User: My target is a bacterial ArsR family transcriptional regulator: METYQTAFAALGDPTRREIFTLLVARPRAVGEIAAELPVSRPAVSQHLKVLKEARLVRVEAEGTRRRYSVDHVGVAAMRDYLDDVWGQALANFAAVVEET

My starting design is an 86-residue minibinder: MSILEKLFDEFLSFSGLSKEEKEIAKLLFSSAVNGKNEEVAEIIIERFSFFSKEDLIKLLGKLRSIFSEAESYILTKLMLDVKENQ

This is the structural model for those sequences.
């Protein structure tokens, strides 16, 4: 599955979007995220795994803790895909204009 | 319907485009998302042949603006408004 397809699927879940929003503001550990949302720590970890596999977040070890932050690879892939979609849509319509 | 198509349809509901213009925009976007671009041109030509070339040129300009605004709306709704250029 293409990186952008995985990323859009990962952000289809409202809870994962809330988690992602927290990480956009600043990096956080699992416990920090769980403290701010009505979501259990195991559920937060599961959501973070999906976001990480989509390359929307990345993780770094800080001593005995894991700290999550935004991964711009997945974000850039989503933005690039939308730019391509608009380009294709406009090119298709420009072709219609030319034939008229 | 994909989350992208759903969000684009939401955006179009307050875009100010006419009913026919919205239909064209939805067809173009959906076809691009689903990889069916060759089919949409033929459909538009057949179903919207009453548009003059001048009208289509004006709509092309509107769509450039509308698609840019739609991208911002979709990314914001998906919480992807990451400020890479701030």
């Amino acid at each position: 599955m293409e990186t952008y397809q995985t990323a859009f699927a990962a952000l289809g879940d409202p809870t994962r979007r809330e988690i992602f929003t927290l990480l956009v503001a600043r990096p956080r550990a699992v416990g920090e995220i769980a403290a701010e949302l009505p979501v259990s720590r195991p559920a937060v970890s599961q959501h973070l795994k999906v976001l990480k596999e989509a390359r929307l977040v990345r993780v770094e070890a800080e001593g005995t803790r894991r700290r999550y932050s935004v991964d711009h690879v997945g974000v850039a892939a989503m933005r690039d895909y939308l730019d391509d979609v608009w380009g294709q849509a406009l090119a298709n319509f420009a072709a219609v204009v030319e034939e008229t | 319907m994909s989350i992208l198509e759903k969000l684009f349809d939401e955006f179009l509901s307050f875009s100010g485009l006419s009913k026919e213009e919205k239909e064209i925009a939805k067809l173009l976007f959906s076809s691009a998302v689903n990889g069916k671009n060759e089919e949409v041109a033929e459909i538009i030509i057949e179903r919207f042949s009453f548009f003059s070339k001048e009208d289509l040129i004006k709509l092309l300009g509107k769509l450039r603006s509308i698609f840019s605004e739609a991208e911002s709306y979709i990314l914001t709704k998906l919480m992807l408004d990451v400020k890479e250029n701030q």

Where do they meet?

Advisor: Mainly along a helical stretch of the target containing Trp86 and Phe93. Binder Phe8, Phe29, Phe67 and Ile74 surround the tryptophan, while Ile24, Leu28 and several helix 4 leucines gather around the phenylalanine. All structures and outcomes here are computed, not measured. Each variant is built on, and compared with, the best design so far, called the reference.

User: Binder Ala41 in helix 3 grazes target Val96. Glu71 in helix 4 touches target Leu82 and hydrogen-bonds to Trp86, close to Asp83. How does p.Ala41Lys + p.Glu71His affect recognition?

Advisor: Predicted recognition improves greatly, and this variant becomes the reference. Lys41 lies against target Ala95 and Val96 and forms a salt bridge with Glu99. His71 keeps the Trp86 hydrogen bond and touches Asp83 without a like charge. Both changes plausibly improve the electrostatics, but their contributions cannot be separated.

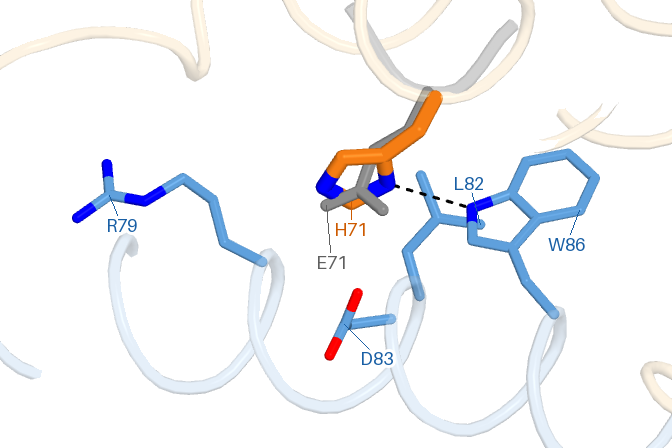
The p.Glu71His site with target Leu82, Asp83 and Trp86, showing the old side chain in gray, the new in orange and the target in blue. The close-ups each come from a single predicted structure, whose polar contacts are dashed; a bond that most other predictions lack is treated as absent in the text.

User: In binder helix 4, Leu56 touches target Phe93 and Thr100, and Leu60 touches Phe93, Ala94 and Val97. Does p.Leu56Phe + p.Leu60Arg damage the interface?

Advisor: No, binding is predicted to hold, and the reference stays. Phe56 adds target Val96, while Arg60 keeps Phe93 and Val97 but loses Ala94. Arginine's hydrocarbon stem may stand in for leucine.

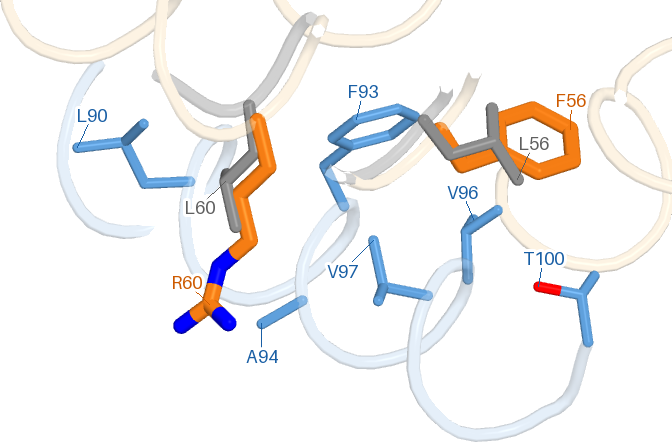
Substitutions p.Leu56Phe + p.Leu60Arg beside target Phe93, Val96, Val97 and Thr100.

User: Binder Ala32 in helix 2 rests on target Val85, and loop residue Glu84 on target His72. Tell me whether p.Ala32Gly + p.Glu84Lys binds better or worse than the reference.

Advisor: Much worse, by prediction. Gly32 only brushes target Val85 and Gln88, and Lys84 finds no lasting partner. Glycine removes a packing methyl group and may loosen the helix, though the charge reversal could also matter.

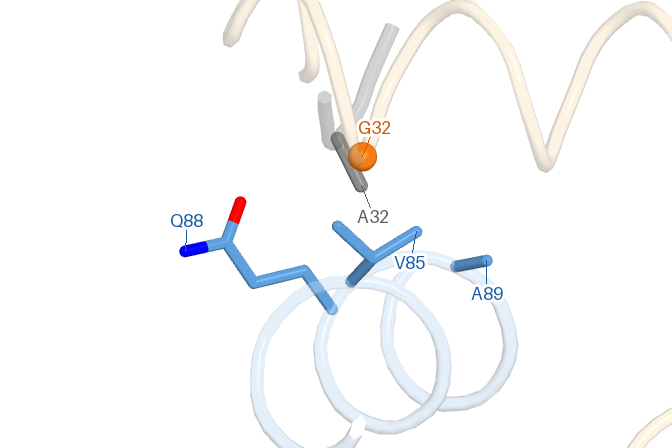
Substitution p.Ala32Gly beside target Val85, Gln88 and Ala89.

User: Binder His71 contacts target Leu82, Asp83 and Trp86, while Lys77, also in helix 4, grazes Arg17. Is p.His71Leu + p.Lys77Gln worth synthesizing for tighter binding?

Advisor: No, it is expected to bind far worse. Leu71 retains only target Leu82, and Gln77 has no stable contact. Leucine's side chain cannot hydrogen-bond to Trp86, which may explain part of the loss.

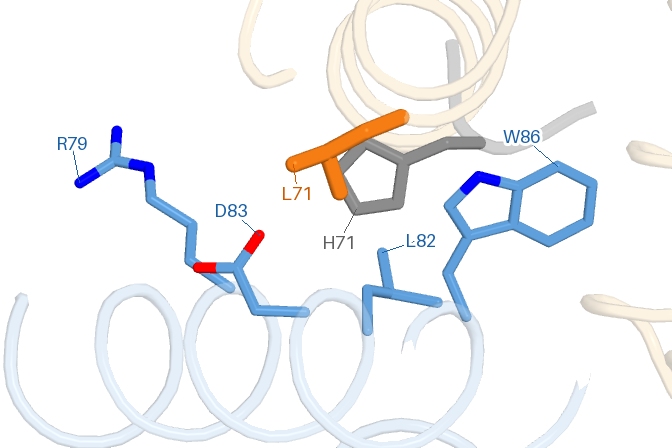
Substitution p.His71Leu among target Leu82, Asp83 and Trp86.

User: Binder Leu28 in helix 2 meets target Ala89, Asn92 and Phe93, and Ala70 in helix 4 meets Trp86. What does p.Leu28Val + p.Ala70Met do to recognition?

Advisor: Modelled recognition suffers badly. Val28 no longer reaches target Asn92, while Met70 still touches just Trp86. Valine may underfill one space while methionine crowds another.

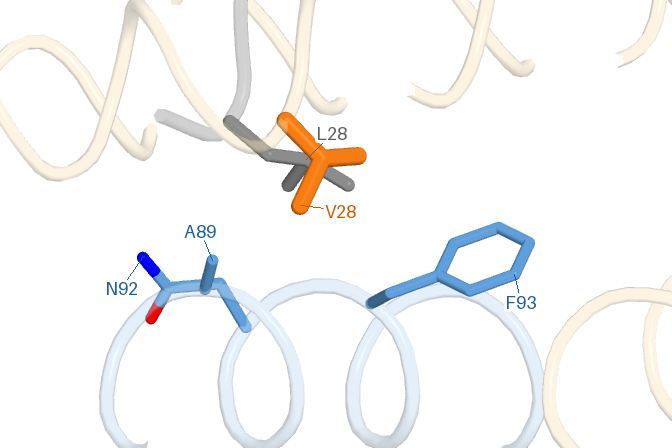
Substitution p.Leu28Val facing target Ala89, Asn92 and Phe93.

User: Binder Leu4 in helix 1 touches target Phe8 and Leu82, and Leu78 in helix 4 touches target Phe8 and Leu11. Would p.Leu4Arg + p.Leu78Ile harm the interface?

Advisor: Yes, predicted binding falls sharply. The complex cannot be modelled reliably, so the new contacts are unknown. A charge in this hydrophobic patch could be costly, as could isoleucine's branching next to the helix backbone.

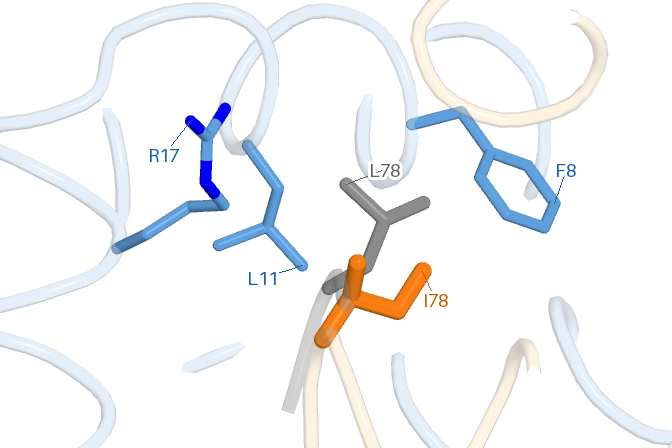
Substitution p.Leu78Ile with target Phe8, Leu11 and Arg17.

User: Binder Lys41 touches target Ala95 and Val96 and pairs with Glu99, while loop residue Lys83 skims target His72. Is p.Lys41Thr + p.Lys83Ala better or worse than the reference?

Advisor: Neither; computed binding is about equal, so the reference stays. Thr41 loses the salt bridge but keeps target Ala95 and Val96 and hydrogen-bonds to the Asn92 backbone. Ala83 touches target Val75, and its backbone bonds to His72. The salt bridge therefore seems replaceable when other contacts form.

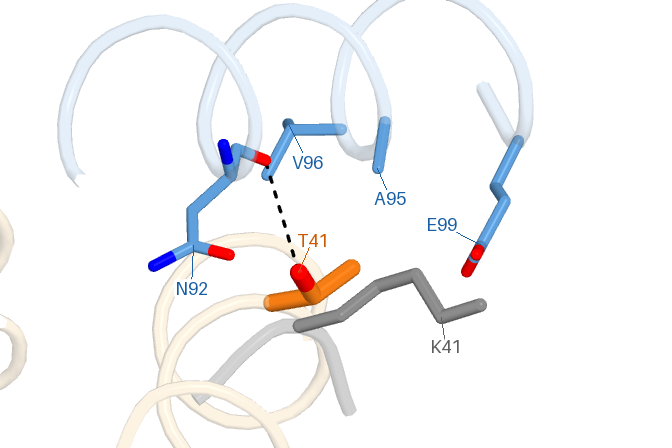
Substitution p.Lys41Thr near target Asn92, Ala95, Val96 and Glu99.

User: Binder Ile44 in helix 3 lies against target Phe93 and Val96, and Arg64 in helix 4 against Leu90. Is p.Ile44Gly + p.Arg64Leu worth making for higher affinity?

Advisor: No, predicted affinity is far lower. Gly44 has no persistent contact, and Leu64 scarcely reaches target Leu90. Both positions give up packing, and glycine may also destabilize helix 3.

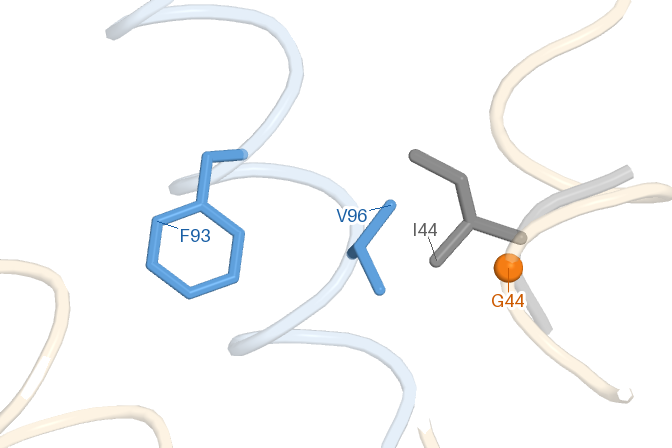
Substitution p.Ile44Gly opposite target Phe93 and Val96.

User: Binder Ile3 in helix 1 touches target Phe8 and Gly12, and Ala70 sits against Trp86. How does recognition respond to p.Ile3Tyr + p.Ala70Trp?

Advisor: It is predicted to suffer greatly. Tyr3 keeps target Gly12 and hydrogen-bonds to Arg17 but leaves Phe8. Trp70 gains no partner beyond Trp86. Together with the methionine variant, this suggests little room at binder position 70, though neither variant isolates it.

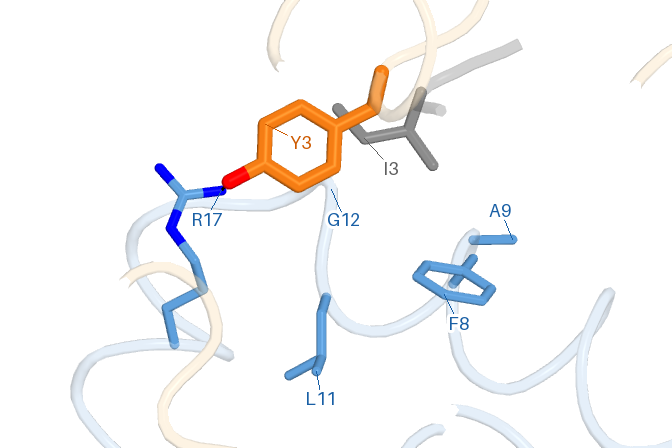
Substitution p.Ile3Tyr near target Phe8, Gly12 and Arg17.

User: Binder Ala32 touches target Val85, and Leu59 in helix 4 touches Phe93. Does p.Ala32Phe + p.Leu59Val weaken the interface?

Advisor: Yes, binding is expected to suffer. Phe32 spreads across target Tyr81, Asp84, Val85 and Gln88, and Val59 keeps Phe93. However, binder Leu28 loses target Asn92, and Phe29 loses Leu82. The ring may displace helix 2, or the shorter valine may pack less well.

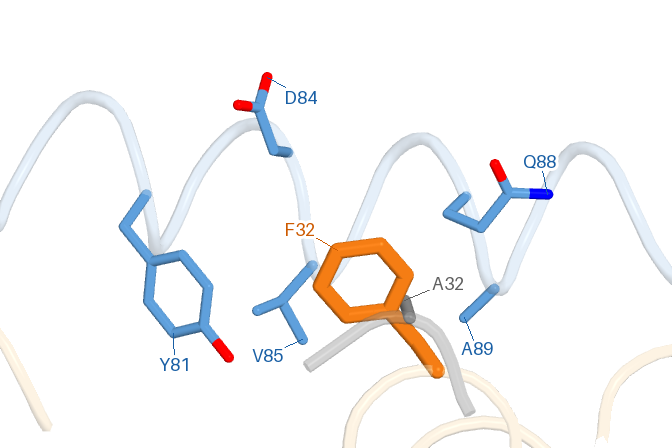
Substitution p.Ala32Phe beside target Tyr81, Asp84, Val85 and Gln88.

User: Binder Ala32 still rests on target Val85. Leu80 in helix 4 touches target Phe8, Leu11 and Val75, and its backbone bonds to Arg79. Tell me how p.Ala32Val + p.Leu80Phe compares with the reference.

Advisor: Predicted binding is better, making this the new reference, with Lys41 and His71 retained. Val32 contacts target Val85, Gln88 and Ala89. Phe80 trades the old contacts for target Val24, while binder Met79 gains Val24 and Val75. Valine may fill a space too large for glycine and too tight for phenylalanine, but the repacking around Phe80 could equally be responsible.

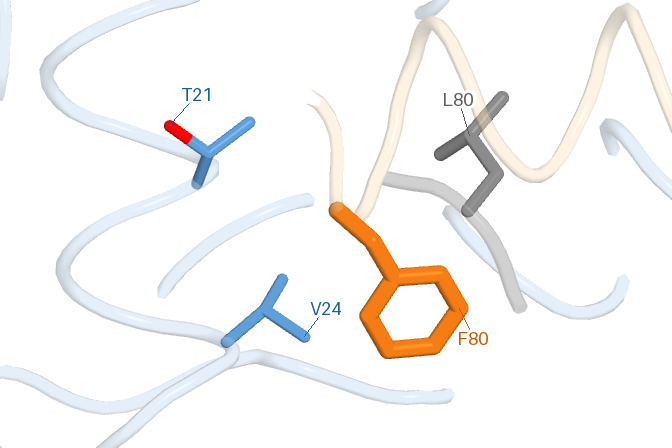
Substitution p.Leu80Phe near target Thr21 and Val24, with the old binder laid onto the new pose.

User: In this reference, binder Leu56 touches target Phe93 and Thr100, and Leu60 touches Phe93 and Ala94. Is p.Leu56Phe + p.Leu60Arg worth synthesizing on this background?

Advisor: Probably not; computed binding looks unchanged, and the pair is not kept. Phe56 again adds target Val96, and Arg60 exchanges Ala94 for Val97. Both still cover Phe93, which may be what matters.

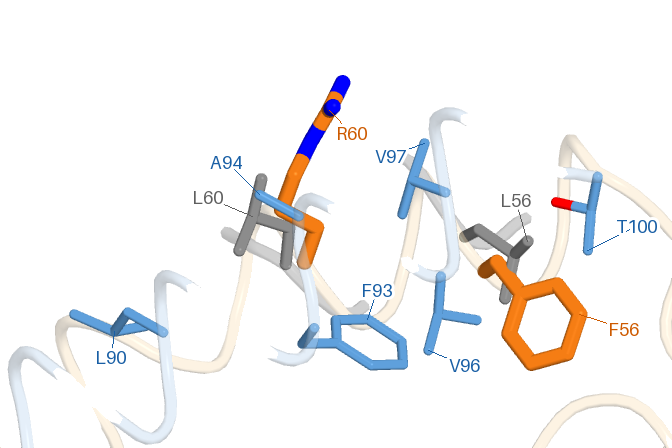
Substitutions p.Leu56Phe + p.Leu60Arg around target Phe93, Ala94, Val96 and Val97.

User: Binder Leu56 has those same contacts, and Met79 in helix 4 meets target Phe20, Val24 and Val75. What is the effect of p.Leu56Phe + p.Met79Ile on recognition?

Advisor: Recognition suffers in the prediction. Phe56 adds target Val96 as before, while Ile79 loses Val75. Since Phe56 is tolerated alongside Arg60, the likelier cause is losing methionine's flexible reach.

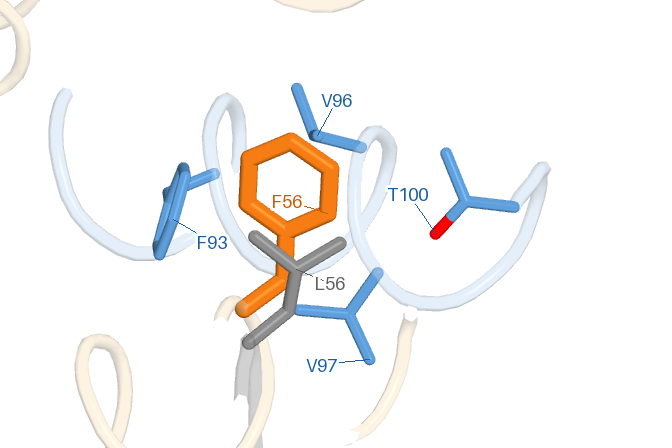
Substitution p.Leu56Phe beside target Phe93, Val96 and Thr100.

User: Binder Phe67 in helix 4 covers target Trp86, Ala89 and Leu90, and the binder's terminal Gln86 brushes Glu18. Would p.Phe67Ile + p.Gln86His damage the interface?

Advisor: Yes, modelled binding suffers severely. Ile67 keeps only target Trp86, and binder His86 has no settled contact. Isoleucine probably cannot span the surface that the aromatic ring covers.

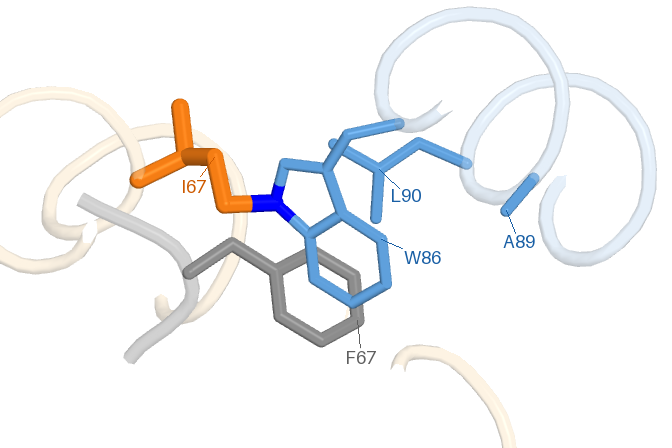
Substitution p.Phe67Ile facing target Trp86, Ala89 and Leu90.

User: Binder Leu28 touches target Asn92 and Phe93, and Lys53 in helix 4 touches Val97 and Thr100. Does p.Leu28His + p.Lys53Gln leave binding better or worse?

Advisor: Far worse, as computed. His28 keeps both partners and hydrogen-bonds to the backbone of target Ala89. Gln53 bonds to the Val97 backbone but gives up lysine's packing. The new bonds may not repay that loss or the cost of burying a polar ring beside Phe93.

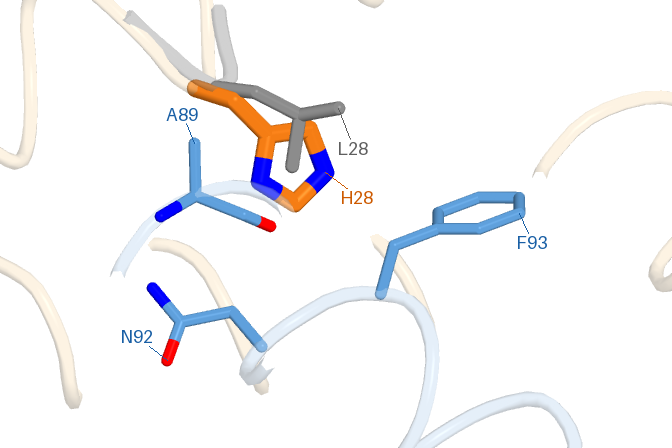
Substitution p.Leu28His beside target Ala89, Asn92 and Phe93.

User: Binder His71 rests on and hydrogen-bonds to target Trp86, and loop residue Asp81 grazes target Thr21. Is p.His71Tyr + p.Asp81Tyr worth making for tighter binding?

Advisor: No, expected binding is much weaker. Tyr71 touches target Leu82, Asp83 and Trp86, but its hydrogen bond goes to Asp83. Binder Tyr81 makes no lasting contact. As with leucine at position 71, losing the Trp86 bond is a plausible cause.

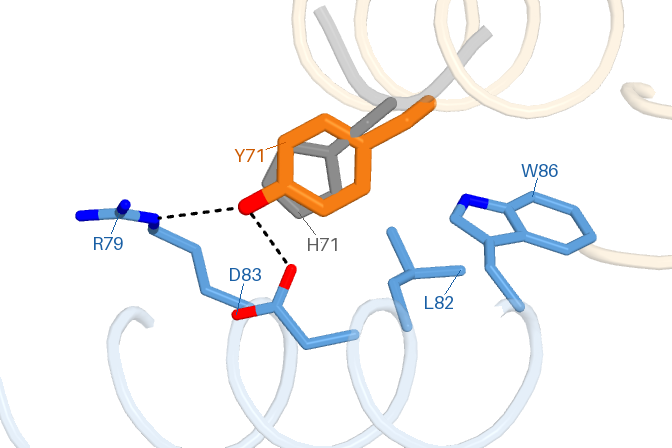
Substitution p.His71Tyr among target Leu82, Asp83 and Trp86.

User: Binder Val33 in helix 2 only skims target Tyr81 and Val85, as binder Asp81 does Thr21. How does p.Val33Ile + p.Asp81Gly affect recognition?

Advisor: Predicted recognition is essentially the same, so the reference stays. Ile33 and Gly81 make the same marginal contacts, suggesting that these side chains contribute little.

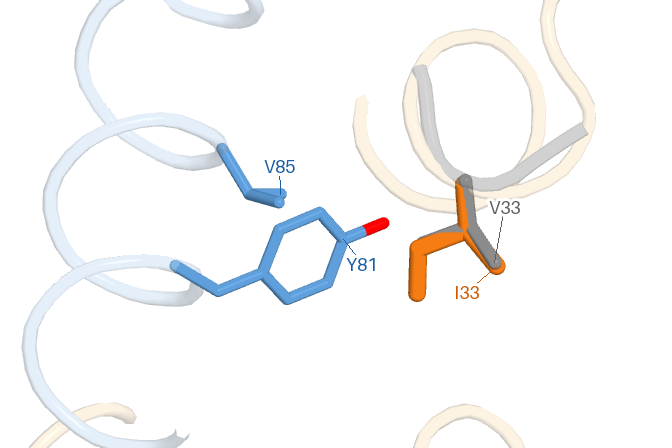
Substitution p.Val33Ile near target Tyr81 and Val85.

User: Which design is best overall?

Advisor: The one carrying p.Ala32Val + p.Ala41Lys + p.Glu71His + p.Leu80Phe. It has a confidently modelled interface and is predicted to bind far better than the start.

Its sequence is: MSILEKLFDEFLSFSGLSKEEKEIAKLLFSSVVNGKNEEVKEIIIERFSFFSKEDLIKLLGKLRSIFSEAHSYILTKLMFDVKENQ

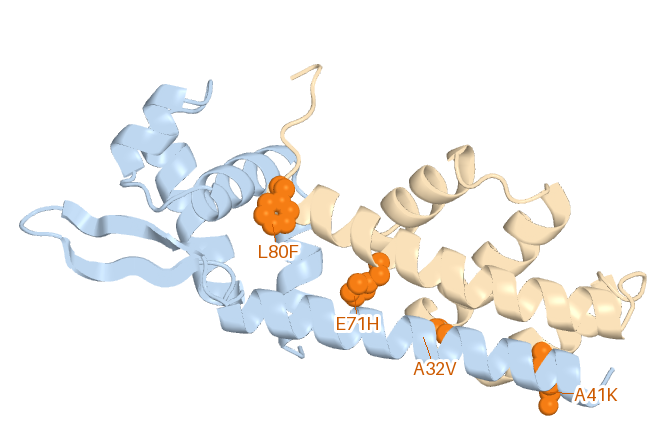
The final complex, with the target pale blue, the binder pale orange and side chains that differ from the start as orange spheres.

User: What does this target want from a binder?

Advisor: The predictions favor close hydrophobic packing around target Trp86 and Phe93, although paired substitutions make each position's role an inference. On the binder, that means an aromatic ring at 67, full-sized aliphatic side chains at 28 and 44, a small residue at 70 and a modest one such as valine at 32. Binder Ile3, Leu4 and Leu78 cover the patch around target Phe8, while Met79 and Phe80 reach target Val24.

Among polar contacts, they favor histidine at binder position 71, which bonds to target Trp86 without repelling Asp83. Binder Asn37 bonds to target Gln88 and Asn92, though no variant tests it. Binder position 41 accepts lysine or threonine, and 33, 56, 60 and 81 tolerate some change.

They disfavor glycine at the binder's helical packing positions, bulky residues at 32 or 70, charged or polar residues at 4 or 28, and shorter branched replacements at 28, 67 or 79. Added contacts or hydrogen bonds do not by themselves mean better predicted binding.